The target is a HAD family hydrolase from Holdemanella.

Target sequence: MNKPEGIIFDCDGCLLDSEVVFLKTVVKYLKKYEIDTSLEELIFVIGKPMTVIAQEIIEKFSLNISIDQLIKEERELFSAQMNSSQLKPMPGLIDFLDRCKKEKIQLAIASSSLYEYVDNIVTQFGIKEYFQYIISGEQVLKGKPNPDIYYLAQSKLGIPKERLVVIEDSYNGIQAGKSAGIYTIAYKGSMIEQDTSNADCAVYSYEQIEW

Starting binder sequence: RLEEIIKELEELLELVKEKADDDSDDDEIILESLRELLKILRNHDEDEPFSPSIRAKIFFLFMKIAMSLKDPKYYLALMRIWQKLKQYWNEQDQ

Modelled complex:
Amino acid sequence: MNKPEGIIFDCDGCLLDSEVVFLKTVVKYLKKYEIDTSLEELIFVIGKPMTVIAQEIIEKFSLNISIDQLIKEERELFSAQMNSSQLKPMPGLIDFLDRCKKEKIQLAIASSSLYEYVDNIVTQFGIKEYFQYIISGEQVLKGKPNPDIYYLAQSKLGIPKERLVVIEDSYNGIQAGKSAGIYTIAYKGSMIEQDTSNADCAVYSYEQIEW
Amino acid sequence: RLEEIIKELEELLELVKEKADDDSDDDEIILESLRELLKILRNHDEDEPFSPSIRAKIFFLFMKIAMSLKDPKYYLALMRIWQKLKQYWNEQDQ
């Protein structure tokens, strides 16, 4: 691919492997209901929206709570787990960000998560100063797979879509980038396997991203 | 190559064994999972693609280790090994 003028990163699955923390949180959450689980019993939660996951957990384990209550309680526990964990950025990420900076490539984050969540991560990693903009899910009406978040990121950067690149790990995120008309790289370096077939190309490490 | 992946897993296994607490359930899960991974990879015919069922088993073992590892250095090593293995079997699918 040609050298981009800007790169827009997803956060979860691209900057860090947060899905492992999410699975740990679900295990810990179910223990509050005296339910011991295994990874095999929780395979069904991988790659699904949180509302679907909540409904399936309530049904599978016969919980006497609402979907909204489960989502709220799980979210609070997930935030605590993220704050107490010694998280590391994806291997090679910081070197890649340094390369982008040296080559004067503009950087932004476009994440379905809350701004505070993304801000805490990039602050903890010492990488906040690399990014011109952090675009969060609360800033758009329609979330991924709709392109809205990538349209907003493009608007903030002021760079034509033909000179932008999106780095995404998920089916919905890749759809969002492609629907925005932006060249979309699938990052497959996280622990979770996802359907990345709609991406323009795929990489397993940041060192493999070349122009 | 698969041989490089096996070597890296062997190195990770030895590092975990050196620090393992015999009374730690997490360390036992890590060691058992690493040994099972090595058994699968050492017995694999390099001329054959990994079957979908074996890929699922490998994924579950990596996830068990990832969920149990606390040392960030070993976690990053595990991520690198997983990245190489995913690339390896995608190249075989060609």
């Amino acid at each position: 691919m040609n050298k981009p003028e800007g790169i827009i990163f997803d956060c979860d699955g691209c900057l860090l492997d947060s899905e492992v923390v999410f699975l740990k949180t679900v295990v810990k959450y179910l223990k509050k209901y005296e339910i011991d689980t295994s990874l095999e019993e929780l395979i069904f939660v991988i790659g699904k929206p949180m509302t679907v996951i909540a409904q399936e957990i309530i049904e599978k384990f016969s919980l006497n709570i609402s979907i909204d209550q489960l989502i709220k309680e799980e979210r609070e526990l997930f935030s605590a787990q993220m704050n107490s964990s010694q998280l590391k950025p994806m291997p090679g990420l910081i070197d890649f960000l340094d390369r982008c900076k040296k080559e004067k490539i503009q950087l932004a984050i476009a994440s379905s998560s809350l701004y505070e969540y993304v801000d805490n991560i990039v602050t903890q990693f010492g990488i906040k100063e690399y990014f011109q903009y952090i675009i969060s899910g609360e800033q758009v009406l329609k979330g991924k797979p709709n392109p809205d978040i990538y349209y907003l990121a493009q608007s903030k950067l002021g760079i034509p879509k033909e000179r932008l690149v999106v780095i995404e790990d998920s089916y919905n995120g890749i759809q969002a980038g492609k629907s925005a008309g932006i060249y979309t790289i699938a990052y497959k370096g996280s622990m979770i396997e996802q359907d990345t077939s709609n991406a323009d190309c795929a990489v397993y490490s940041y060192e493999q991203i070349e122009w | 190559r698969l041989e490089e992946i096996i070597k890296e897993l062997e190195e990770l296994l030895e590092l975990v064994k050196e620090k393992a607490d015999d009374d730690s359930d997490d360390d036992e899960i890590i060691l058992e999972s690493l040994r099972e991974l090595l058994k699968i990879l050492r017995n694999h015919d390099e001329d054959e693609p990994f079957s979908p069922s074996i890929r699922a088993k490998i994924f579950f073992l990596f996830m068990k280790i990832a969920m149990s590892l606390k040392d960030p250095k070993y976690y990053l090593a595990l991520m690198r090994i997983w990245q190489k293995l995913k690339q390896y079997w995608n190249e075989q699918d060609q």

All structures here are computed, and the effect of each mutation is inferred from those models rather than measured.

## Step 1: positions 67, 75 and 87

Incorporating valine in place of Met67, phenylalanine in place of Tyr75 and alanine in place of Gln87 is predicted to leave affinity about the same. Val67, on the binder's third helix, keeps target Lys24 but no longer reaches Leu23 or Leu39. On the fourth helix, Phe75 sits more firmly against target Asp17 and Val20, while Ala87 gives up a hydrogen bond to target Gln208. Gains and losses may cancel. The starting design remains the template, meaning the best design so far, on which each step builds.

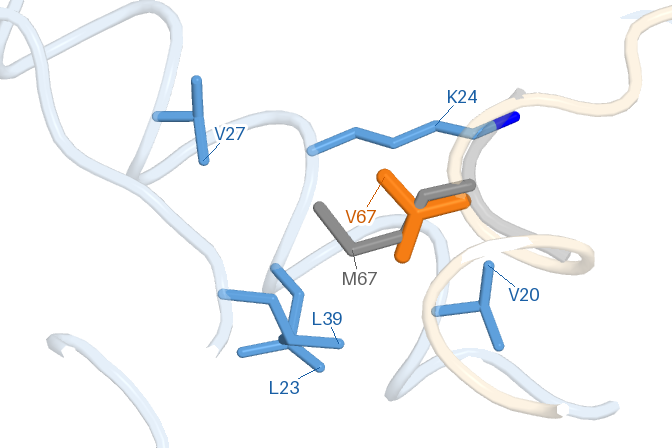
Valine in place of Met67 near target Leu23, Lys24 and Leu39, with the old side chain gray, the new one orange and target residues blue. Each close-up shows one of several predicted models, with close polar atoms joined by dashes; the text counts only contacts that most of the models share.

## Step 2: position 59

With arginine in place of Phe59, predicted binding rises. The phenylalanine, on the third helix, lies against target Ile46, Met191 and Ile192. Arginine instead hydrogen-bonds to the backbone of target Met191 and reaches Glu193. A long, positive side chain probably suits this spot, where a hydrophobic patch borders an acidic residue. Arg59 joins the template.

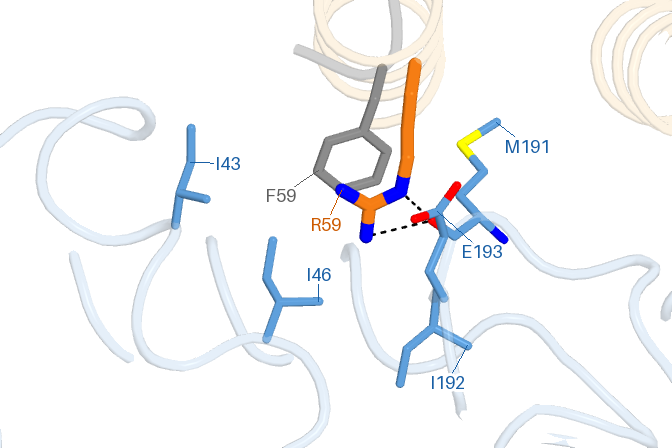
Arginine in place of Phe59, with target Ile46, Met191 and Glu193.

## Step 3: positions 59, 62 and 63

Engineered into the template, asparagine in place of Arg59, tyrosine in place of Phe62 and leucine in place of Met63 loosen modelled binding. The short Asn59 only grazes target Met191, losing the backbone hydrogen bond and the contact with Glu193. Tyr62 and Leu63 both still meet target Met191, but Leu63 lacks methionine's contact with Ile46. Lost reach is a plausible cause, though no single mutation can be blamed. The template stands.

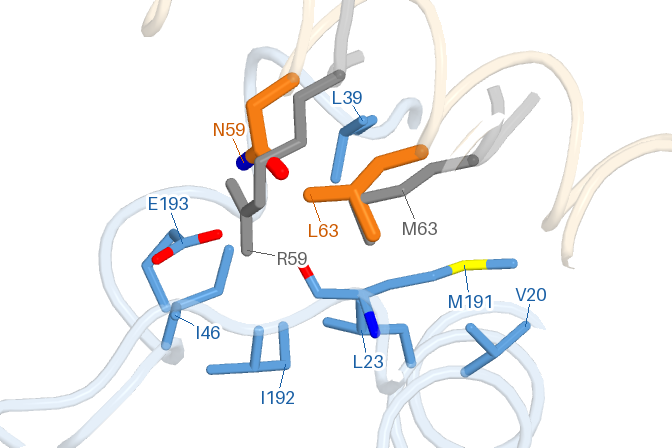
Leucine in place of Met63 and asparagine in place of Arg59, with target Ile46, Met191 and Glu193.

## Step 4: positions 70, 75 and 80

Relative to the template, leucine in place of Lys70, glutamine in place of Tyr75 and asparagine in place of Arg80 weaken the predicted association. Position 70, in a loop, makes little contact either way. Gln75 loses the ring's packing against target Lys88, and Asn80 keeps target Pro91 but cannot form arginine's salt bridge with Glu207. Either loss could matter, and none of the three is kept.

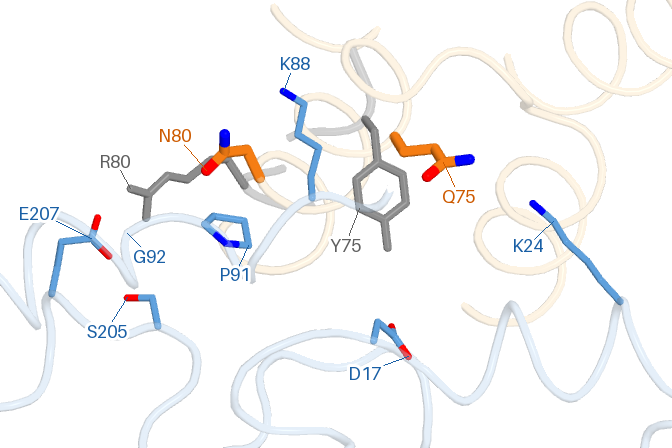
Asparagine in place of Arg80 and glutamine in place of Tyr75, with target Lys88, Pro91 and Glu207.

## Step 5: position 86

Incorporating glutamate in place of Lys86 is expected to reduce affinity. The lysine, on the fourth helix, donates hydrogen bonds to the backbone of target Lys188 and Ser190. Glutamate cannot, and instead forms a salt bridge with target Lys188 and a hydrogen bond with Tyr204. The binder shifts, and its Met67 and Tyr75 lose their hold on target Lys24 and Lys88, respectively. The new charge pair apparently does not cover these costs, so Lys86 stays.

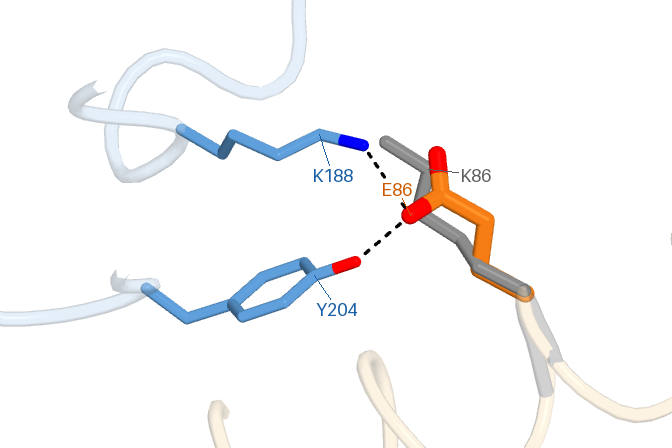
Glutamate in place of Lys86 near target Lys188 and Tyr204, with the old binder laid onto the new pose.

## Step 6: position 60

With lysine in place of Phe60, computed binding falls. The ring, on the third helix, rests on target Leu39, Glu40 and Ile43, whereas lysine only brushes them. Despite the nearby glutamate, this site seems to need hydrophobic packing more than a complementary charge. The mutation is dropped.

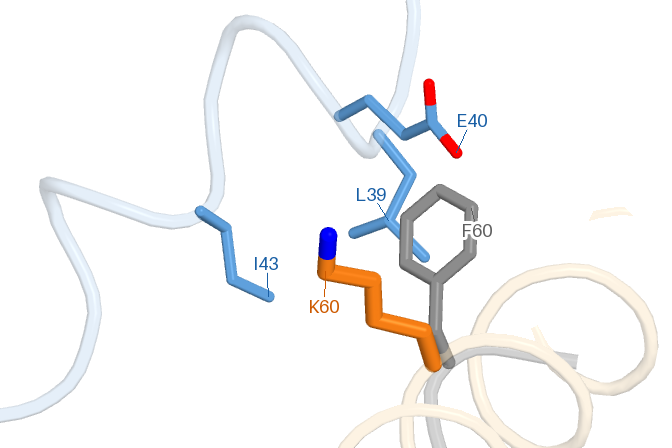
Lysine in place of Phe60, with target Leu39, Glu40 and Ile43.

## Step 7: positions 67 and 86

Engineered into the template, phenylalanine in place of Met67 and glutamate in place of Lys86 loosen predicted binding. Glu86 again trades its backbone hydrogen bonds for a salt bridge with target Lys188, and again the binder shifts. Phe67 keeps target Val20 and gains a backbone hydrogen bond to Lys88, but leaves Lys24 and Leu39. Since Glu86 is unfavorable alone, we learn only that Phe67 does not rescue it. Neither is kept.

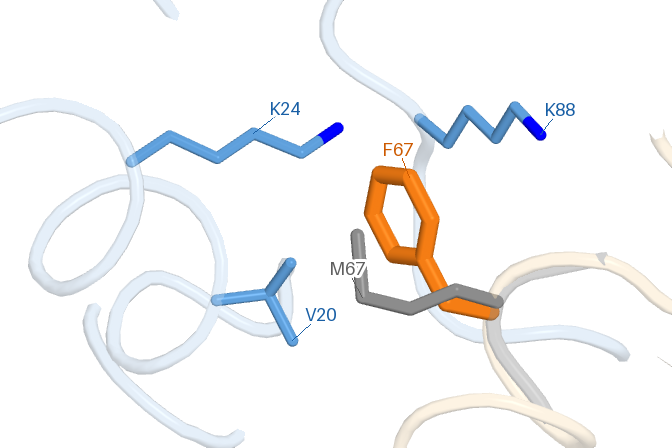
Phenylalanine in place of Met67 near target Val20, Lys24 and Lys88, with the old binder laid onto the new pose.

## Step 8: positions 60 and 86

Relative to the template, leucine in place of Phe60 and histidine in place of Lys86 strengthen the modelled association. Leu60 covers the same target residues as the ring: Leu39, Glu40 and Ile43. His86 loses the bond to target Ser190 but keeps the one to the Lys188 backbone, and packs against both Lys188 and Tyr204. Being mostly neutral, histidine may sit more comfortably beside a lysine. The credit cannot be divided, and both enter the template.

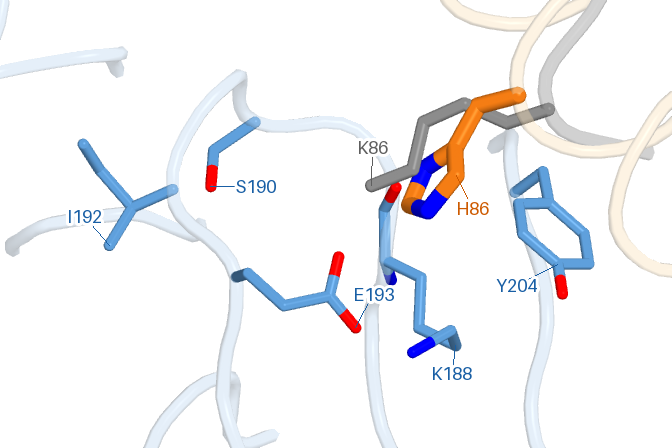
Histidine in place of Lys86, with target Lys188, Ser190 and Tyr204.

## Step 9: position 86

Incorporating arginine in place of His86 is predicted to reduce affinity. Arginine loses the backbone hydrogen bond to target Lys188 and brings a positive charge close to that lysine. It gains a salt bridge with target Glu193, but the binder's Arg59 loses its own to the same residue, so the arginines may be competing. His86 stays.

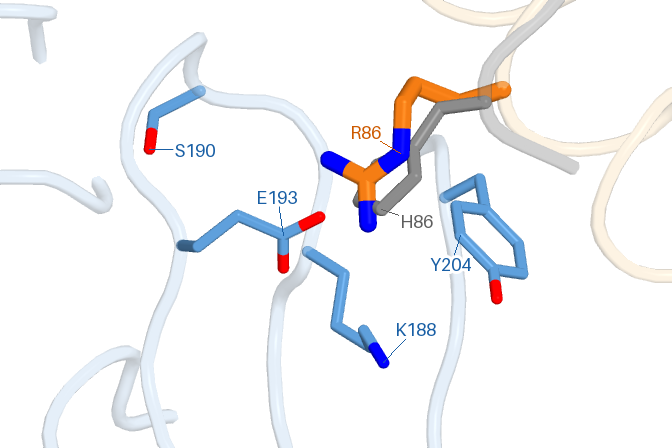
Arginine in place of His86, with target Lys188, Glu193 and Tyr204.

## Step 10: positions 59, 60 and 86

With glutamate in place of Arg59, aspartate in place of Leu60 and tyrosine in place of His86, expected binding falls sharply. The model finds no reliable placement for the binder, so new contacts cannot be read. Judging from the template, the two acids would face target Glu193 and Glu40, and the leucine's packing would be lost. Tyrosine's share is unknown, and all three are discarded.

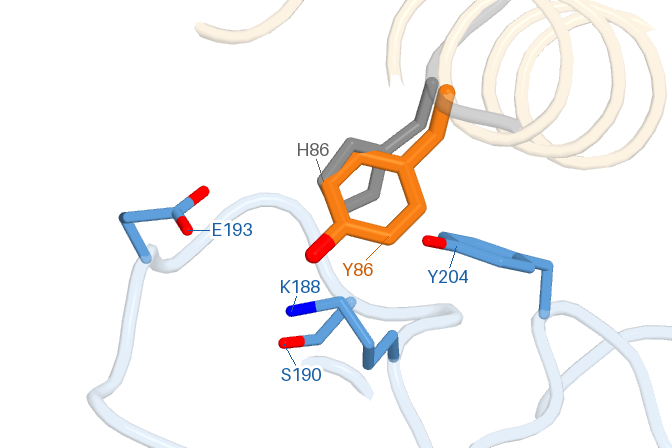
Tyrosine in place of His86 near target Lys188 and Tyr204, with the variant laid onto the earlier design's pose.

## Step 11: positions 60, 76 and 83

Engineered into the template, isoleucine in place of Leu60, valine in place of Leu76 and arginine in place of Gln83 greatly loosen predicted binding. Ile60 and Val76 keep their predecessors' contacts. Arg83, on the fourth helix, still hydrogen-bonds to target Tyr187, but swaps the Gly189 backbone for that of Pro91 and leaves Tyr204. Disturbing the glutamine's network is a likely cost, although the two beta-branched residues also suit helices less well than leucine. The template is unchanged.

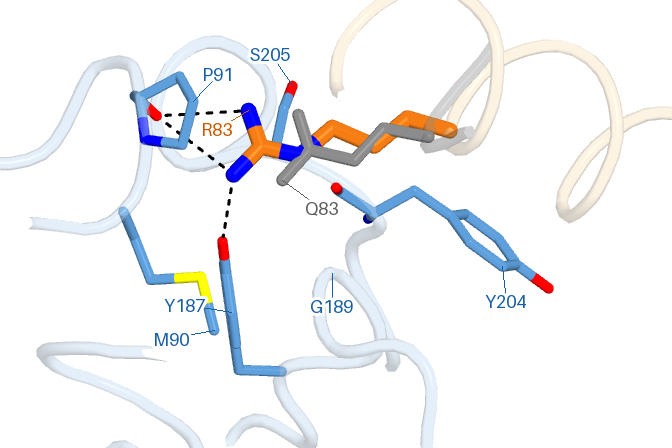
Arginine in place of Gln83, with target Pro91, Tyr187, Gly189 and Tyr204.

## Step 12: positions 62 and 87

Relative to the template, methionine in place of Phe62 and isoleucine in place of Gln87 greatly weaken the computed association. Met62 still meets target Met191. Ile87 lies against target Tyr204 and Gln208 without the hydrogen bond to the latter, but step 1 loses that bond with little net effect. Binder Leu60 and Met63 also slip off target Ile43 and Ile46, respectively. The contacts do not readily explain so large a drop. Neither mutation is kept.

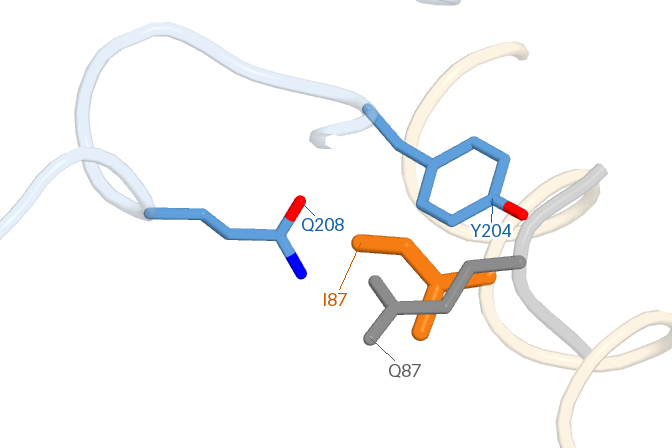
Isoleucine in place of Gln87, with target Tyr204 and Gln208.

## Step 13: position 83

Incorporating tyrosine in place of Gln83 is expected to reduce affinity severely, and no dependable model of the complex emerges. Glutamine's amide hydrogen-bonds to target Tyr187 and the Gly189 backbone while nestling against Tyr204. A bulky, rigid ring probably cannot fit there or reproduce those bonds. This lone mutation also strengthens the suspicion against Arg83 in step 11. Gln83 stays.

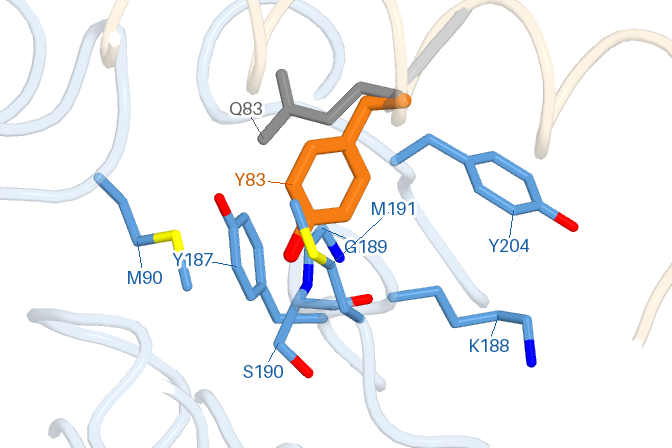
Tyrosine in place of Gln83 near target Tyr187, Gly189 and Tyr204, with the variant laid onto the earlier design's pose.

## Step 14: positions 70, 76 and 90

With aspartate in place of Lys70, asparagine in place of Leu76 and aspartate in place of Asn90, predicted binding rises. Asp90, late in the fourth helix, keeps the hydrogen bond to target Tyr204 and adds a salt bridge with Lys188. Asp70 only skims target Lys88, and Asn76 sits more loosely on target Pro91 than leucine does. The salt bridge is the most visible gain, though it is not tested alone. All three join the template.

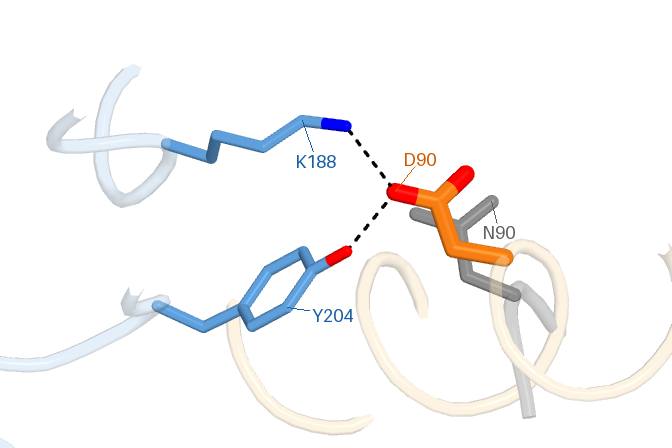
Aspartate in place of Asn90, with target Lys188 and Tyr204.

## Step 15: position 80

Engineered into the template, tyrosine in place of Arg80 roughly preserves modelled binding. It keeps the contact with target Pro91 and replaces the Glu207 salt bridge with packing and hydrogen bonds to Glu207 and the Gly92 backbone. The trade appears even, so Arg80 stays.

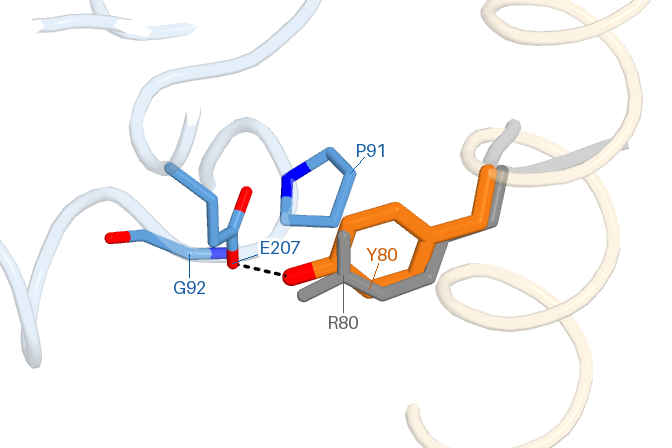
Tyrosine in place of Arg80, with target Pro91, Gly92 and Glu207.

## The final design

The best design overall comes from step 14 and carries Arg59, Leu60, Asp70, Asn76, His86 and Asp90. It is predicted to bind far better than the start, with a confidently modelled interface.

Final sequence: RLEEIIKELEELLELVKEKADDDSDDDEIILESLRELLKILRNHDEDEPFSPSIRAKIRLLFMKIAMSLDDPKYYNALMRIWQKLHQYWDEQDQ

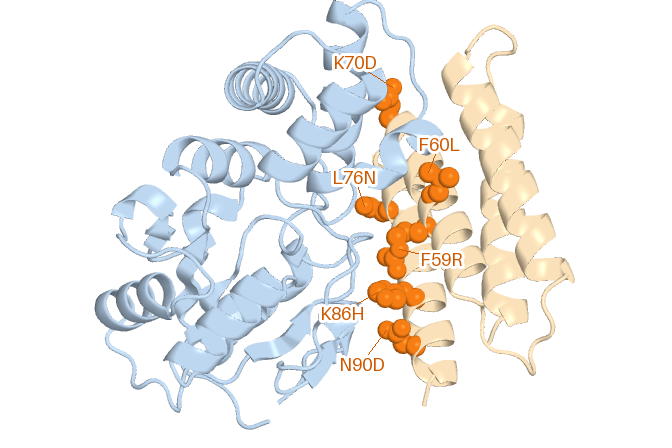
The final complex, with the target pale blue, the binder pale orange and side chains that differ from the start as orange spheres.

On the binder's third helix, the predictions favor a long, positive residue at 59, reaching target Glu193 and the Met191 backbone, and a hydrophobic one such as leucine at 60, against target Leu39. Binder Phe62, Met63, Met79 and Trp82 gather around target Met191, while Met67 covers target Val20, Lys24 and Leu39.

On the fourth helix, they favor glutamine at 83 for its hydrogen bonds to target Tyr187 and Gly189. Histidine at 86 and aspartate at 90, each introduced alongside other mutations, fit target Lys188 and Tyr204. Position 80 accepts arginine or tyrosine, both long enough to reach target Glu207.

The predictions argue against lysine at 60, bulkier residues at 83, glutamate or arginine at 86 and, less directly, acids at 59 and 60. A new salt bridge looks worthwhile here only when the existing backbone hydrogen bonds and packing largely survive it.